Residue Changes in a Nanobody against a DUF6129 Domain-Containing Protein

The target is a DUF6129 domain-containing protein from Gammaproteobacteria, and the binder is a nanobody.

Target sequence: MIAQEELEQVASHVTTHGLSEQVITELKSKFPGKHFTWCMEDDIHTGKPVYQAEAFSIYVVNSKEHCSVLTNDLDSASGYVLAETVVD

Starting nanobody: QVQLQESGGGLVQAGGSLRLSCAASERLDDDYHIGWFRQGPGKEREFAAAIRLFLDRTYYADSVKGRFTISRDNDKNTVYLQMNSLKPDDTAVYYCAAGESSSPSKGKDLRNYDYWGQGTQVTVSS

Here is the predicted structure of the unmutated complex.
């Protein structure tokens, strides 16, 4: 379960600090019950973001053991995918 | 502990093809990269190709791009390296490796790989 307020905190943190390994480590520390994956926007072929900004988008996943499935349902979501915008 | 087993190496003439397989002893989660590194005679181990299990993003060294294709079979915990248009310079021991990272940029860096196979010899003759 991901609360809308938590999503907003994650979005704000990435907006302020950008995407990097350090930021992923910080997010994992701040929200230890959640999974975080950084990818490129062109890695994602289906699904819609739950948050969209100029430099990145956020998708959510329902993760069990070895598999992550993209979802739009925050109530069932257990993790974040932080998709970096591909620059032309 | 994850164990990796390579297969499919051998002797082939220049211009030929081989397919390498890397079988993992257990299913790996989506944050893993599985990669192929190679070491030619008298050379350091170098990156050839990798696949990130999250959405199958692929990575290739410039020297193999367009000739090698990495793929996987989700049901068999197996990654394949299809090597086409082989050249004598492709002669090397090919190692399969696996490493976990939350970053998309870690696929090419051998330092992010924790588990290694024992290698399979590929020899390309003219």
């Amino acid at each position: 379960m991901i609360a809308q307020e938590e999503l907003e905190q994650v979005a704000s943190h990435v907006t302020t600090h950008g995407l990097s390994e350090q930021v992923i480590t910080e997010l994992k520390s701040k929200f230890p019950g959640k999974h975080f994956t950084w990818c490129m926007e062109d890695d994602i072929h289906t699904g819609k973001p739950v948050y969209q900004a100029e430099a990145f988008s956020i998708y959510v996943v329902n993760s069990k053991e070895h598999c992550s499935v993209l979802t739009n349902d925050l109530d069932s979501a257990s993790g974040y995918v932080l998709a970096e915008t591909v620059v032309d | 502990q994850v164990q990796l087993q390579e297969s499919g190496g051998g002797l082939v003439q220049a211009g030929g093809s081989l397919r390498l397989s890397c079988a993992a002893s257990e299913r790996l989660d989506d944050d893993y990269h599985i990669g192929w590194f190679r070491q030619g005679p008298g050379k350091e181990r170098e990156f050839a190709a990798a696949i990130r299990l999250f959405l199958d993003r692929t990575y290739y060294a410039d020297s193999v791009k367009g000739r090698f294709t990495i793929s996987r079979d989700n049901d068999k915990n197996t990654v394949y390296l299809q090597m086409n248009s082989l050249k004598p310079d492709d002669t090397a021991v090919y190692y399969c490796a696996a490493g976990e990272s939350s970053s998309p940029s870690k696929g090419k860096d051998l330092r992010n790989y924790d588990y290694w196979g024992q290698g399979t010899q590929v020899t390309v003759s003219s």

All structures and binding outcomes described here are computed by a model; none has been measured. Residues are numbered sequentially along each chain as shown, not by an antibody numbering scheme.

The first mutant carries R57→Y in CDR2 of the nanobody. In the starting design, R57 forms salt bridges with the target's D42 and D43 and also rests against M40 and D43. The mutant ranks far worse than the starting design, which therefore remains the running best. The model does not settle on a placement for Y57, so no new contacts can be read. A plausible reason is charge: tyrosine is neutral and cannot pair with two acidic residues as arginine does.

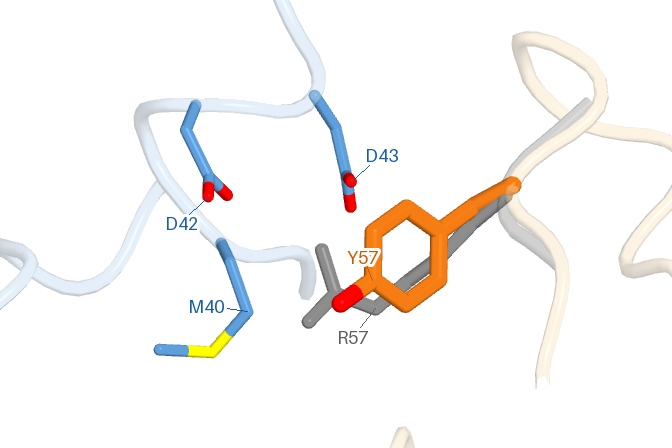
Close-up of R57→Y laid onto the earlier design's pose, with the old side chain in gray, the new one in orange and the target's M40, D42 and D43 in blue. Here and below, any dashes link polar atoms that lie close in one sampled model; the description keeps to bonds found in a majority of the models.

F54→Y is also a CDR2 substitution. F54 lies against the target's T37, C39 and V81. The mutant is predicted to strengthen binding and becomes the running best, so Y54 is carried forward. The new tyrosine keeps the same three neighbors, while a few CDR1 contacts disappear: D29 with H66, the D30 side chain with the backbone of S68, and D31 with T37. The gain probably reflects tyrosine keeping the aromatic ring while adding a polar group that suits a partly polar surface, though the contact list itself shows no new interaction.

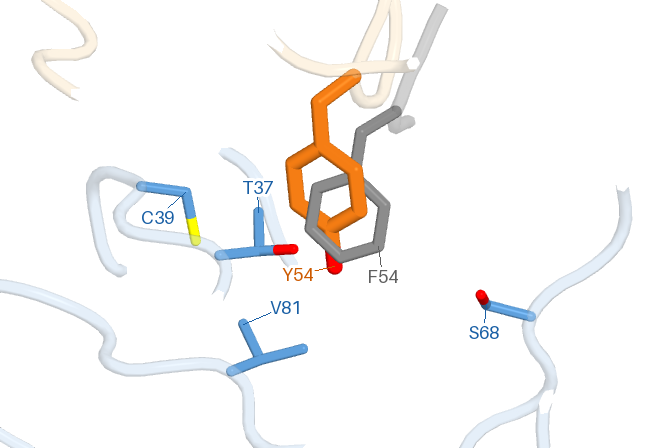
Close-up of F54→Y, with the target's T37, C39, S68 and V81.

The mutant Y54→D/L55→I alters two neighboring CDR2 residues. Y54 covers T37, C39 and V81 of the target, and L55 touches D43. By the model, this pair is far less likely to bind, and the running best is unchanged. Neither new side chain is placed reliably. Aspartate gives up the aromatic surface of Y54 and adds a negative charge in a region that includes the target's acidic D43, which may be part of the problem. Because the substitutions come together, the share of each is unknown.

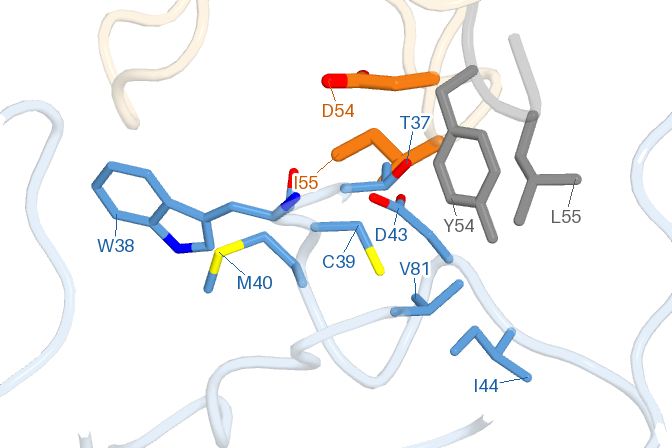
Close-up of Y54→D/L55→I laid onto the earlier design's pose, with the target's T37, W38, C39, M40, D43, I44 and V81.

In CDR3, S103→W replaces a small residue that sits against the target's E21 and W38. The prediction is a large loss of binding, and S103 stays in the running best. With no dependable position for W103, its contacts cannot be described. Size is the likeliest explanation: tryptophan is much bulkier than serine, and a site already occupied by close neighbors may not have room for it.

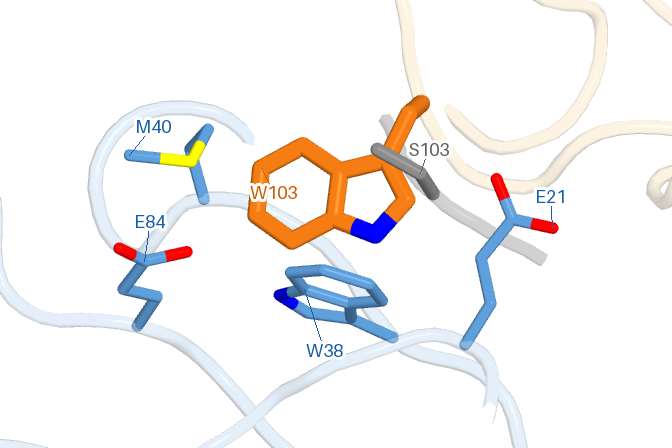
Close-up of S103→W laid onto the earlier design's pose, with the target's E21, W38, M40 and E84.

H33→Y/L55→F joins a CDR1 substitution to one in CDR2. H33 has no steady contact with the target, whereas L55 touches D43. This mutant ranks better and becomes the running best, with both substitutions carried forward. Y33 still makes no steady contact, but F55 now reaches C39, D43, I44 and L70. The whole pose shifts as well: D30 and D31 regain hydrogen bonds to the S68 backbone and to T37, and Y54 gains S68 but leaves C39, while S101 loses E21 and S102 loses I24. The larger aromatic surface of F55 may account for some of the gain, but the two substitutions are not separated.

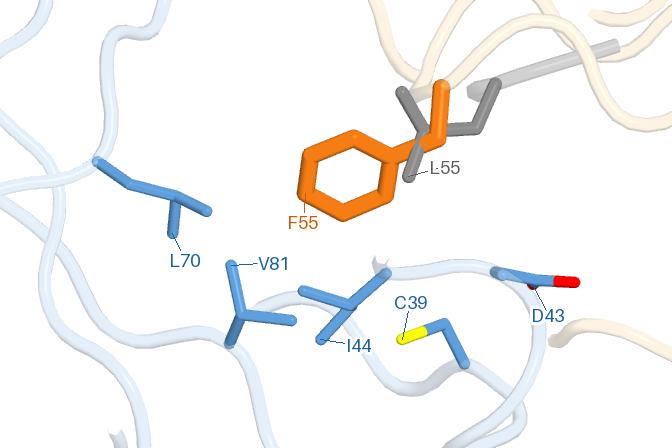
Close-up of L55→F, with the target's C39, D43, I44, L70 and V81.

R52→Y changes a CDR2 arginine whose side chain hydrogen-bonds to the backbone of the target's W38. The mutant is far less likely to bind, by the model, and R52 is retained. Y52 has no trustworthy placement. Tyrosine can also form hydrogen bonds, so polarity alone does not explain the loss; arginine's positive charge and its long, flexible shape are the likelier missing features.

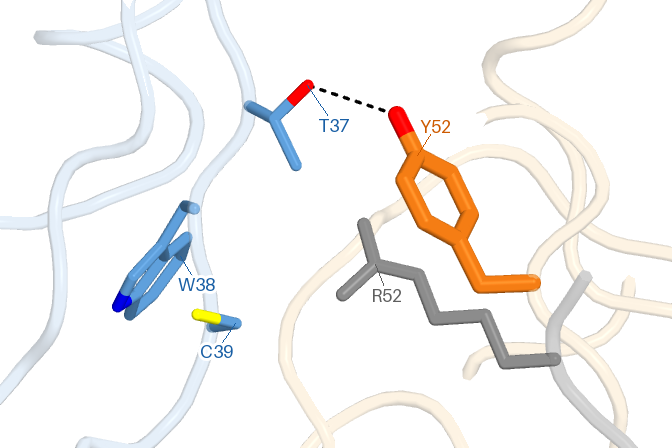
Close-up of R52→Y, with the target's T37, W38 and C39.

F55→G returns to CDR2, where F55 lies against C39, D43, I44 and L70 of the target. Removing the side chain is predicted to weaken binding by a large margin, and F55 stays. G55 makes only marginal contact with D43 and H45. Elsewhere D29 gains a hydrogen bond to H66, and Y54 picks up C39 and D43 while losing S68, but these changes do not make up the difference. The simplest inference is that glycine has no side chain with which to cover this largely nonpolar patch.

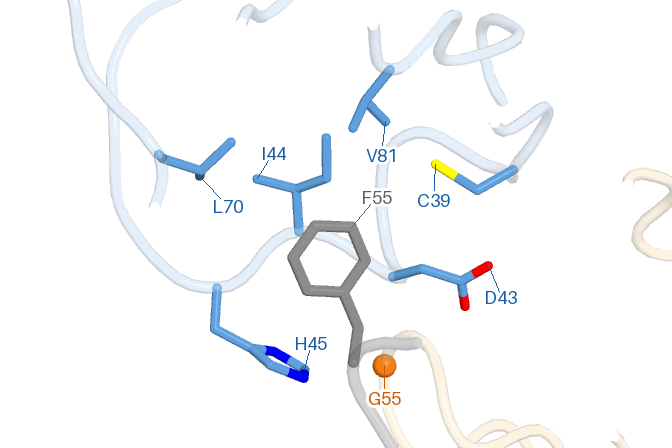
Close-up of F55→G, with the target's C39, D43, I44, H45, L70 and V81.

S102→Q concerns a CDR3 residue with several polar links. The S102 side chain hydrogen-bonds to the target's K28 and to the backbone of F36, and its own backbone pairs with that of W38. The mutant ranks about level with the running best and is not carried forward. Q102 keeps the backbone pairing with W38 but loses the other two hydrogen bonds. Perhaps the backbone link, which does not depend on the side chain, matters most here.

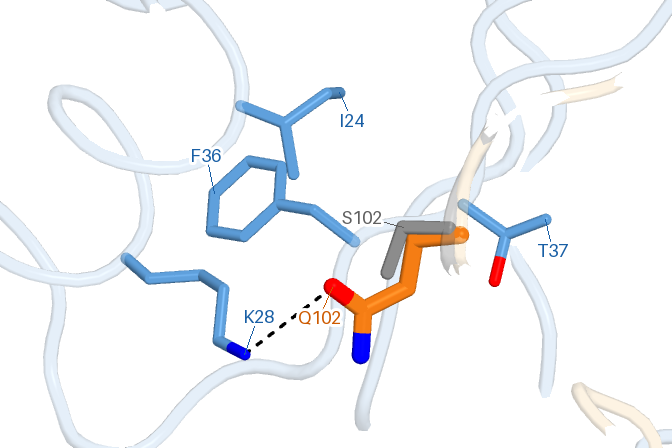
Close-up of S102→Q, with the target's I24, K28, F36 and T37.

K108→Q lies in CDR3 at a position with no steady target contact. The mutant is predicted to strengthen binding, so Q108 enters the running best. The new residue does not touch the target either, and two contacts elsewhere are lost, F55 with C39 and S103 with E21. The contacts therefore do not explain the improvement. Glutamine removes a positive charge, but whether that is the cause cannot be told from the model.

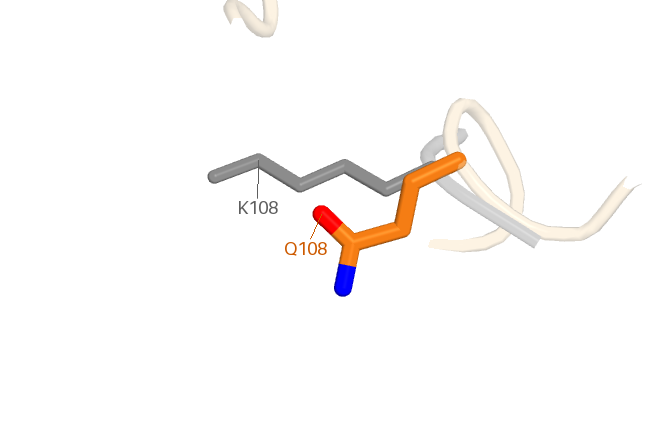
Close-up of K108→Q, where no target residue is close enough to be drawn.

P104→I swaps one nonpolar CDR3 residue for another. P104 sits against W38, C39 and M40 of the target. The mutant ranks far worse, leaving the running best as it was. I104 is not placed with any certainty. Since isoleucine is also nonpolar, greasiness alone does not seem to be enough; proline's rigidity, which restrains the loop, may be what is lost.

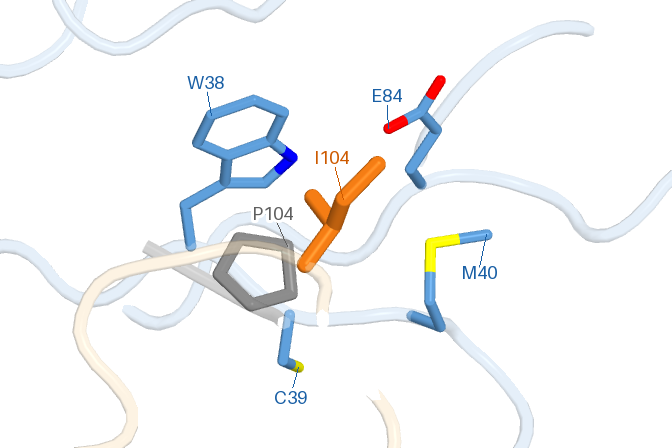
Close-up of P104→I, with the target's W38, C39, M40 and E84.

Y54→F/S105→R combines CDR2 and CDR3 substitutions. Y54 touches T37, S68 and V81 and hydrogen-bonds to S68 of the target, while S105 has no steady contact. Binding is predicted to be much weaker, and neither substitution is kept. F54 rests on T37, C39 and V81 without the hydrogen bond, R105 forms a salt bridge with E84, S103 gains E21, and D29 loses H66. Evidently the new salt bridge is not sufficient compensation. The loss of tyrosine's polar group may contribute, but the effect of R105 cannot be separated from it.

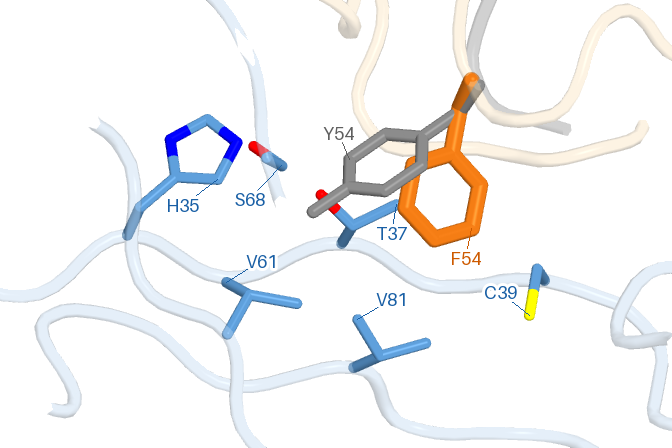
Close-up of Y54→F, with the target's H35, T37, C39, V61, S68 and V81.

I34→V is a small trim in CDR1 at a residue with no steady target contact. The mutant is predicted to bind about as well as the running best, which keeps I34. V34 also stays clear of the target, and the one recorded change is the loss of the hydrogen bond between Y54 and S68. The two side chains are both nonpolar and similar in size, which fits the neutral result. It also suggests that this hydrogen bond alone is not decisive.

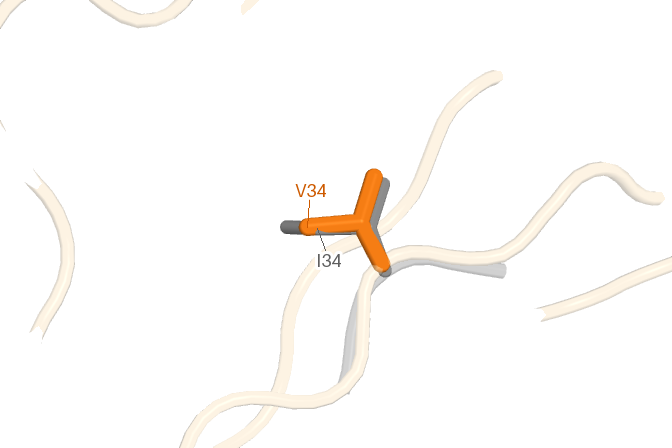
Close-up of I34→V, where no target residue is close enough to be drawn.

L28→V/R52→W pairs a CDR1 substitution with one in CDR2. L28 only grazes the target's H66, whereas the R52 side chain hydrogen-bonds to the backbone of W38. This mutant is far less likely to bind, by the model, and both original residues remain. Neither V28 nor W52 is placed reliably. Losing the charged, flexible arginine is a reasonable suspect, in keeping with R52→Y, though L28→V was not tested alone.

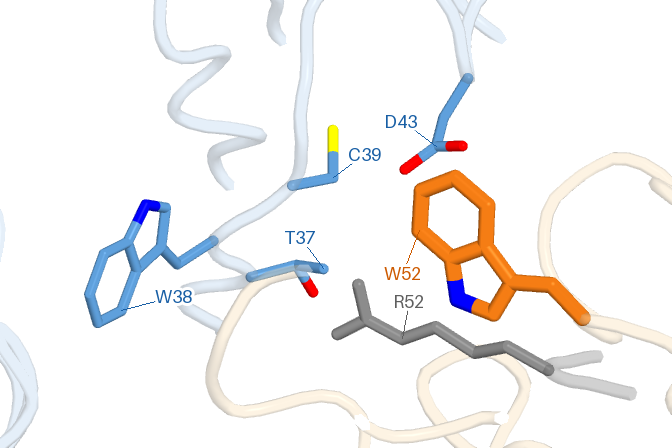
Close-up of R52→W, with the target's T37, W38, C39 and D43.

D31→L replaces a CDR1 aspartate that hydrogen-bonds to H35 and T37 of the target. The mutant ranks far worse, and D31 is retained. The model gives no dependable position for L31. Leucine is nonpolar and cannot form the side-chain hydrogen bonds that aspartate makes, which is the probable reason.

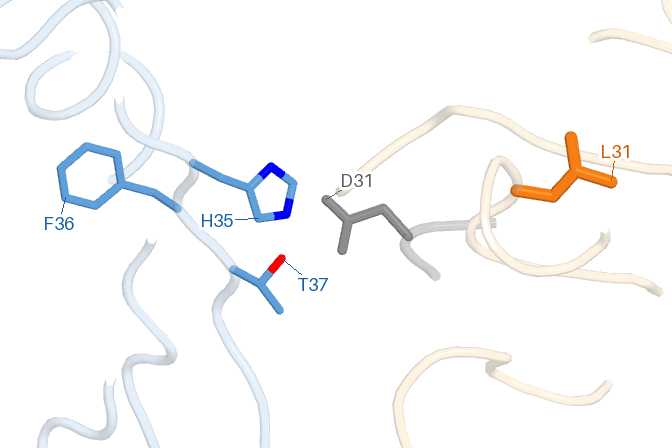
Close-up of D31→L laid onto the earlier design's pose, with the target's H35, F36 and T37.

G99→F puts a large aromatic residue into CDR3 where glycine has no steady target contact. The mutant is more likely to bind, by the model, and F99 joins the running best. F99 itself makes no steady contact with the target; the only recorded gain is F55 touching C39. Phenylalanine might support the nanobody's own loops, but the contacts do not show this.

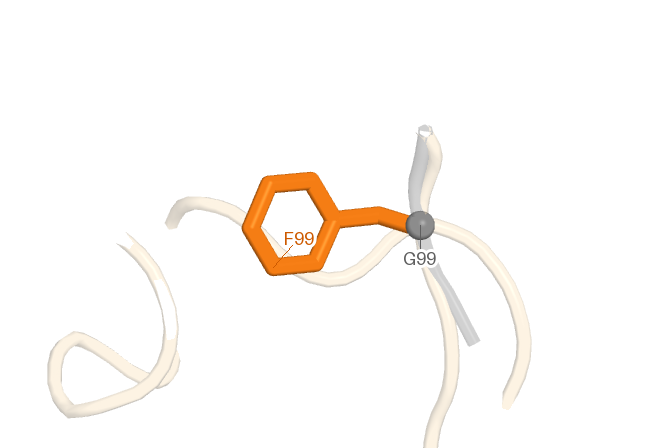
Close-up of G99→F, where no target residue is close enough to be drawn.

R57→H tests the CDR2 arginine again. R57 has salt bridges to the target's D42 and D43 and lies against D43. The prediction is much weaker binding, and R57 stays. H57 still touches D43 and hydrogen-bonds to it, but both salt bridges are gone. D31 gains a hydrogen bond to H35, while the S102 backbone loses T37 and P104 loses M40. Histidine is mostly uncharged near neutral pH, so it is probably a poor substitute for arginine beside two acids.

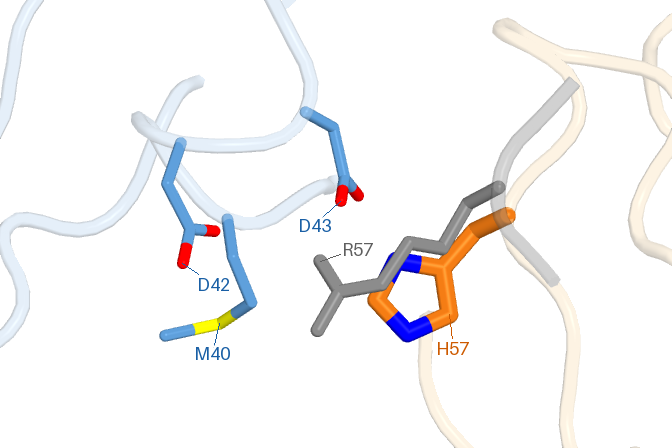
Close-up of R57→H, with the target's M40, D42 and D43.

R27→H/R57→N changes one arginine in CDR1 and one in CDR2. R27 rests on the target's H66, and R57 holds D42 and D43 through salt bridges. The mutant ranks far worse, and the running best stands. H27 still sits on H66. N57 touches D43 and hydrogen-bonds to its backbone, but has no salt bridge. D30 gains a hydrogen bond to S68, while F55 loses C39 and D43. The missing charge at position 57 is again the likely weakness, although R27→H may also contribute.

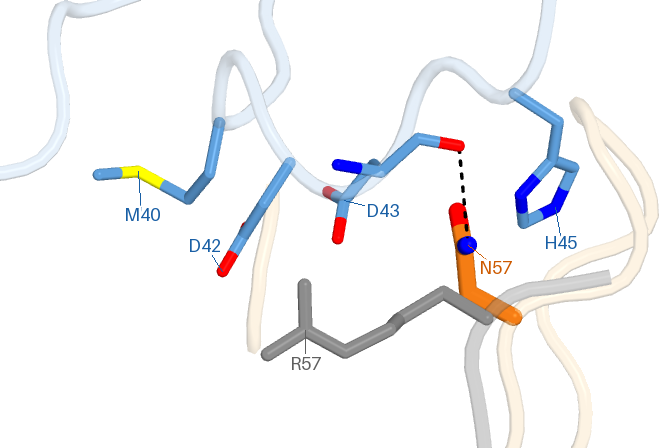
Close-up of R57→N, with the target's M40, D42, D43 and H45.

The overall best is therefore the G99→F mutant, which carries H33→Y, F54→Y, L55→F, G99→F and K108→Q together. It ranks far better than the starting design.

Final nanobody: QVQLQESGGGLVQAGGSLRLSCAASERLDDDYYIGWFRQGPGKEREFAAAIRLYFDRTYYADSVKGRFTISRDNDKNTVYLQMNSLKPDDTAVYYCAAFESSSPSKGQDLRNYDYWGQGTQVTVSS

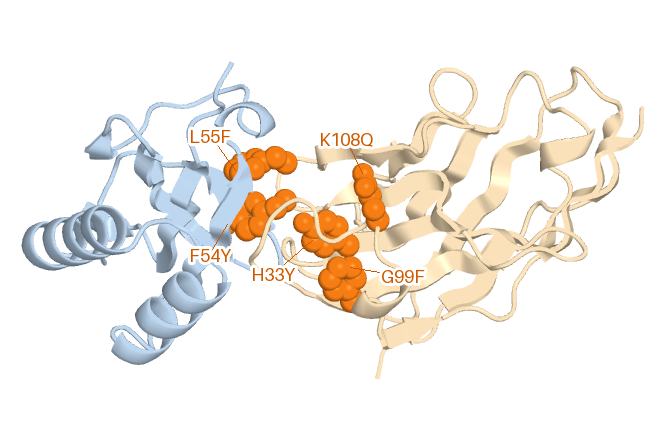
The whole final complex, with the target in pale blue, the binder in pale orange and the side chains that differ from the start as orange spheres.

For this target, the predictions favor a binder with positive charge facing the acidic pair D42 and D43. Arginine at position 57 does this, and tyrosine, histidine and asparagine all fare far worse there, the last alongside R27→H. Arginine is also favored at 52, near W38, over tyrosine and, in a paired test, tryptophan. A polar, hydrogen-bonding residue suits position 31, facing H35 and T37, where leucine fails.

Aromatic side chains suit the middle of CDR2. Tyrosine is preferred to phenylalanine at 54, where aspartate fails in a paired test. Phenylalanine looks good at 55, though it arrived with H33→Y; glycine there is clearly poor. In CDR3, the predictions favor keeping proline at 104 and a small residue at 103, avoiding isoleucine and tryptophan respectively. Position 102 tolerates glutamine. K106, which forms a salt bridge with E21, was never varied, so its importance remains untested. Finally, G99→F and K108→Q each help without touching the target, a reminder that residues outside the contact surface deserve testing too, even when the reason for their effect is unclear.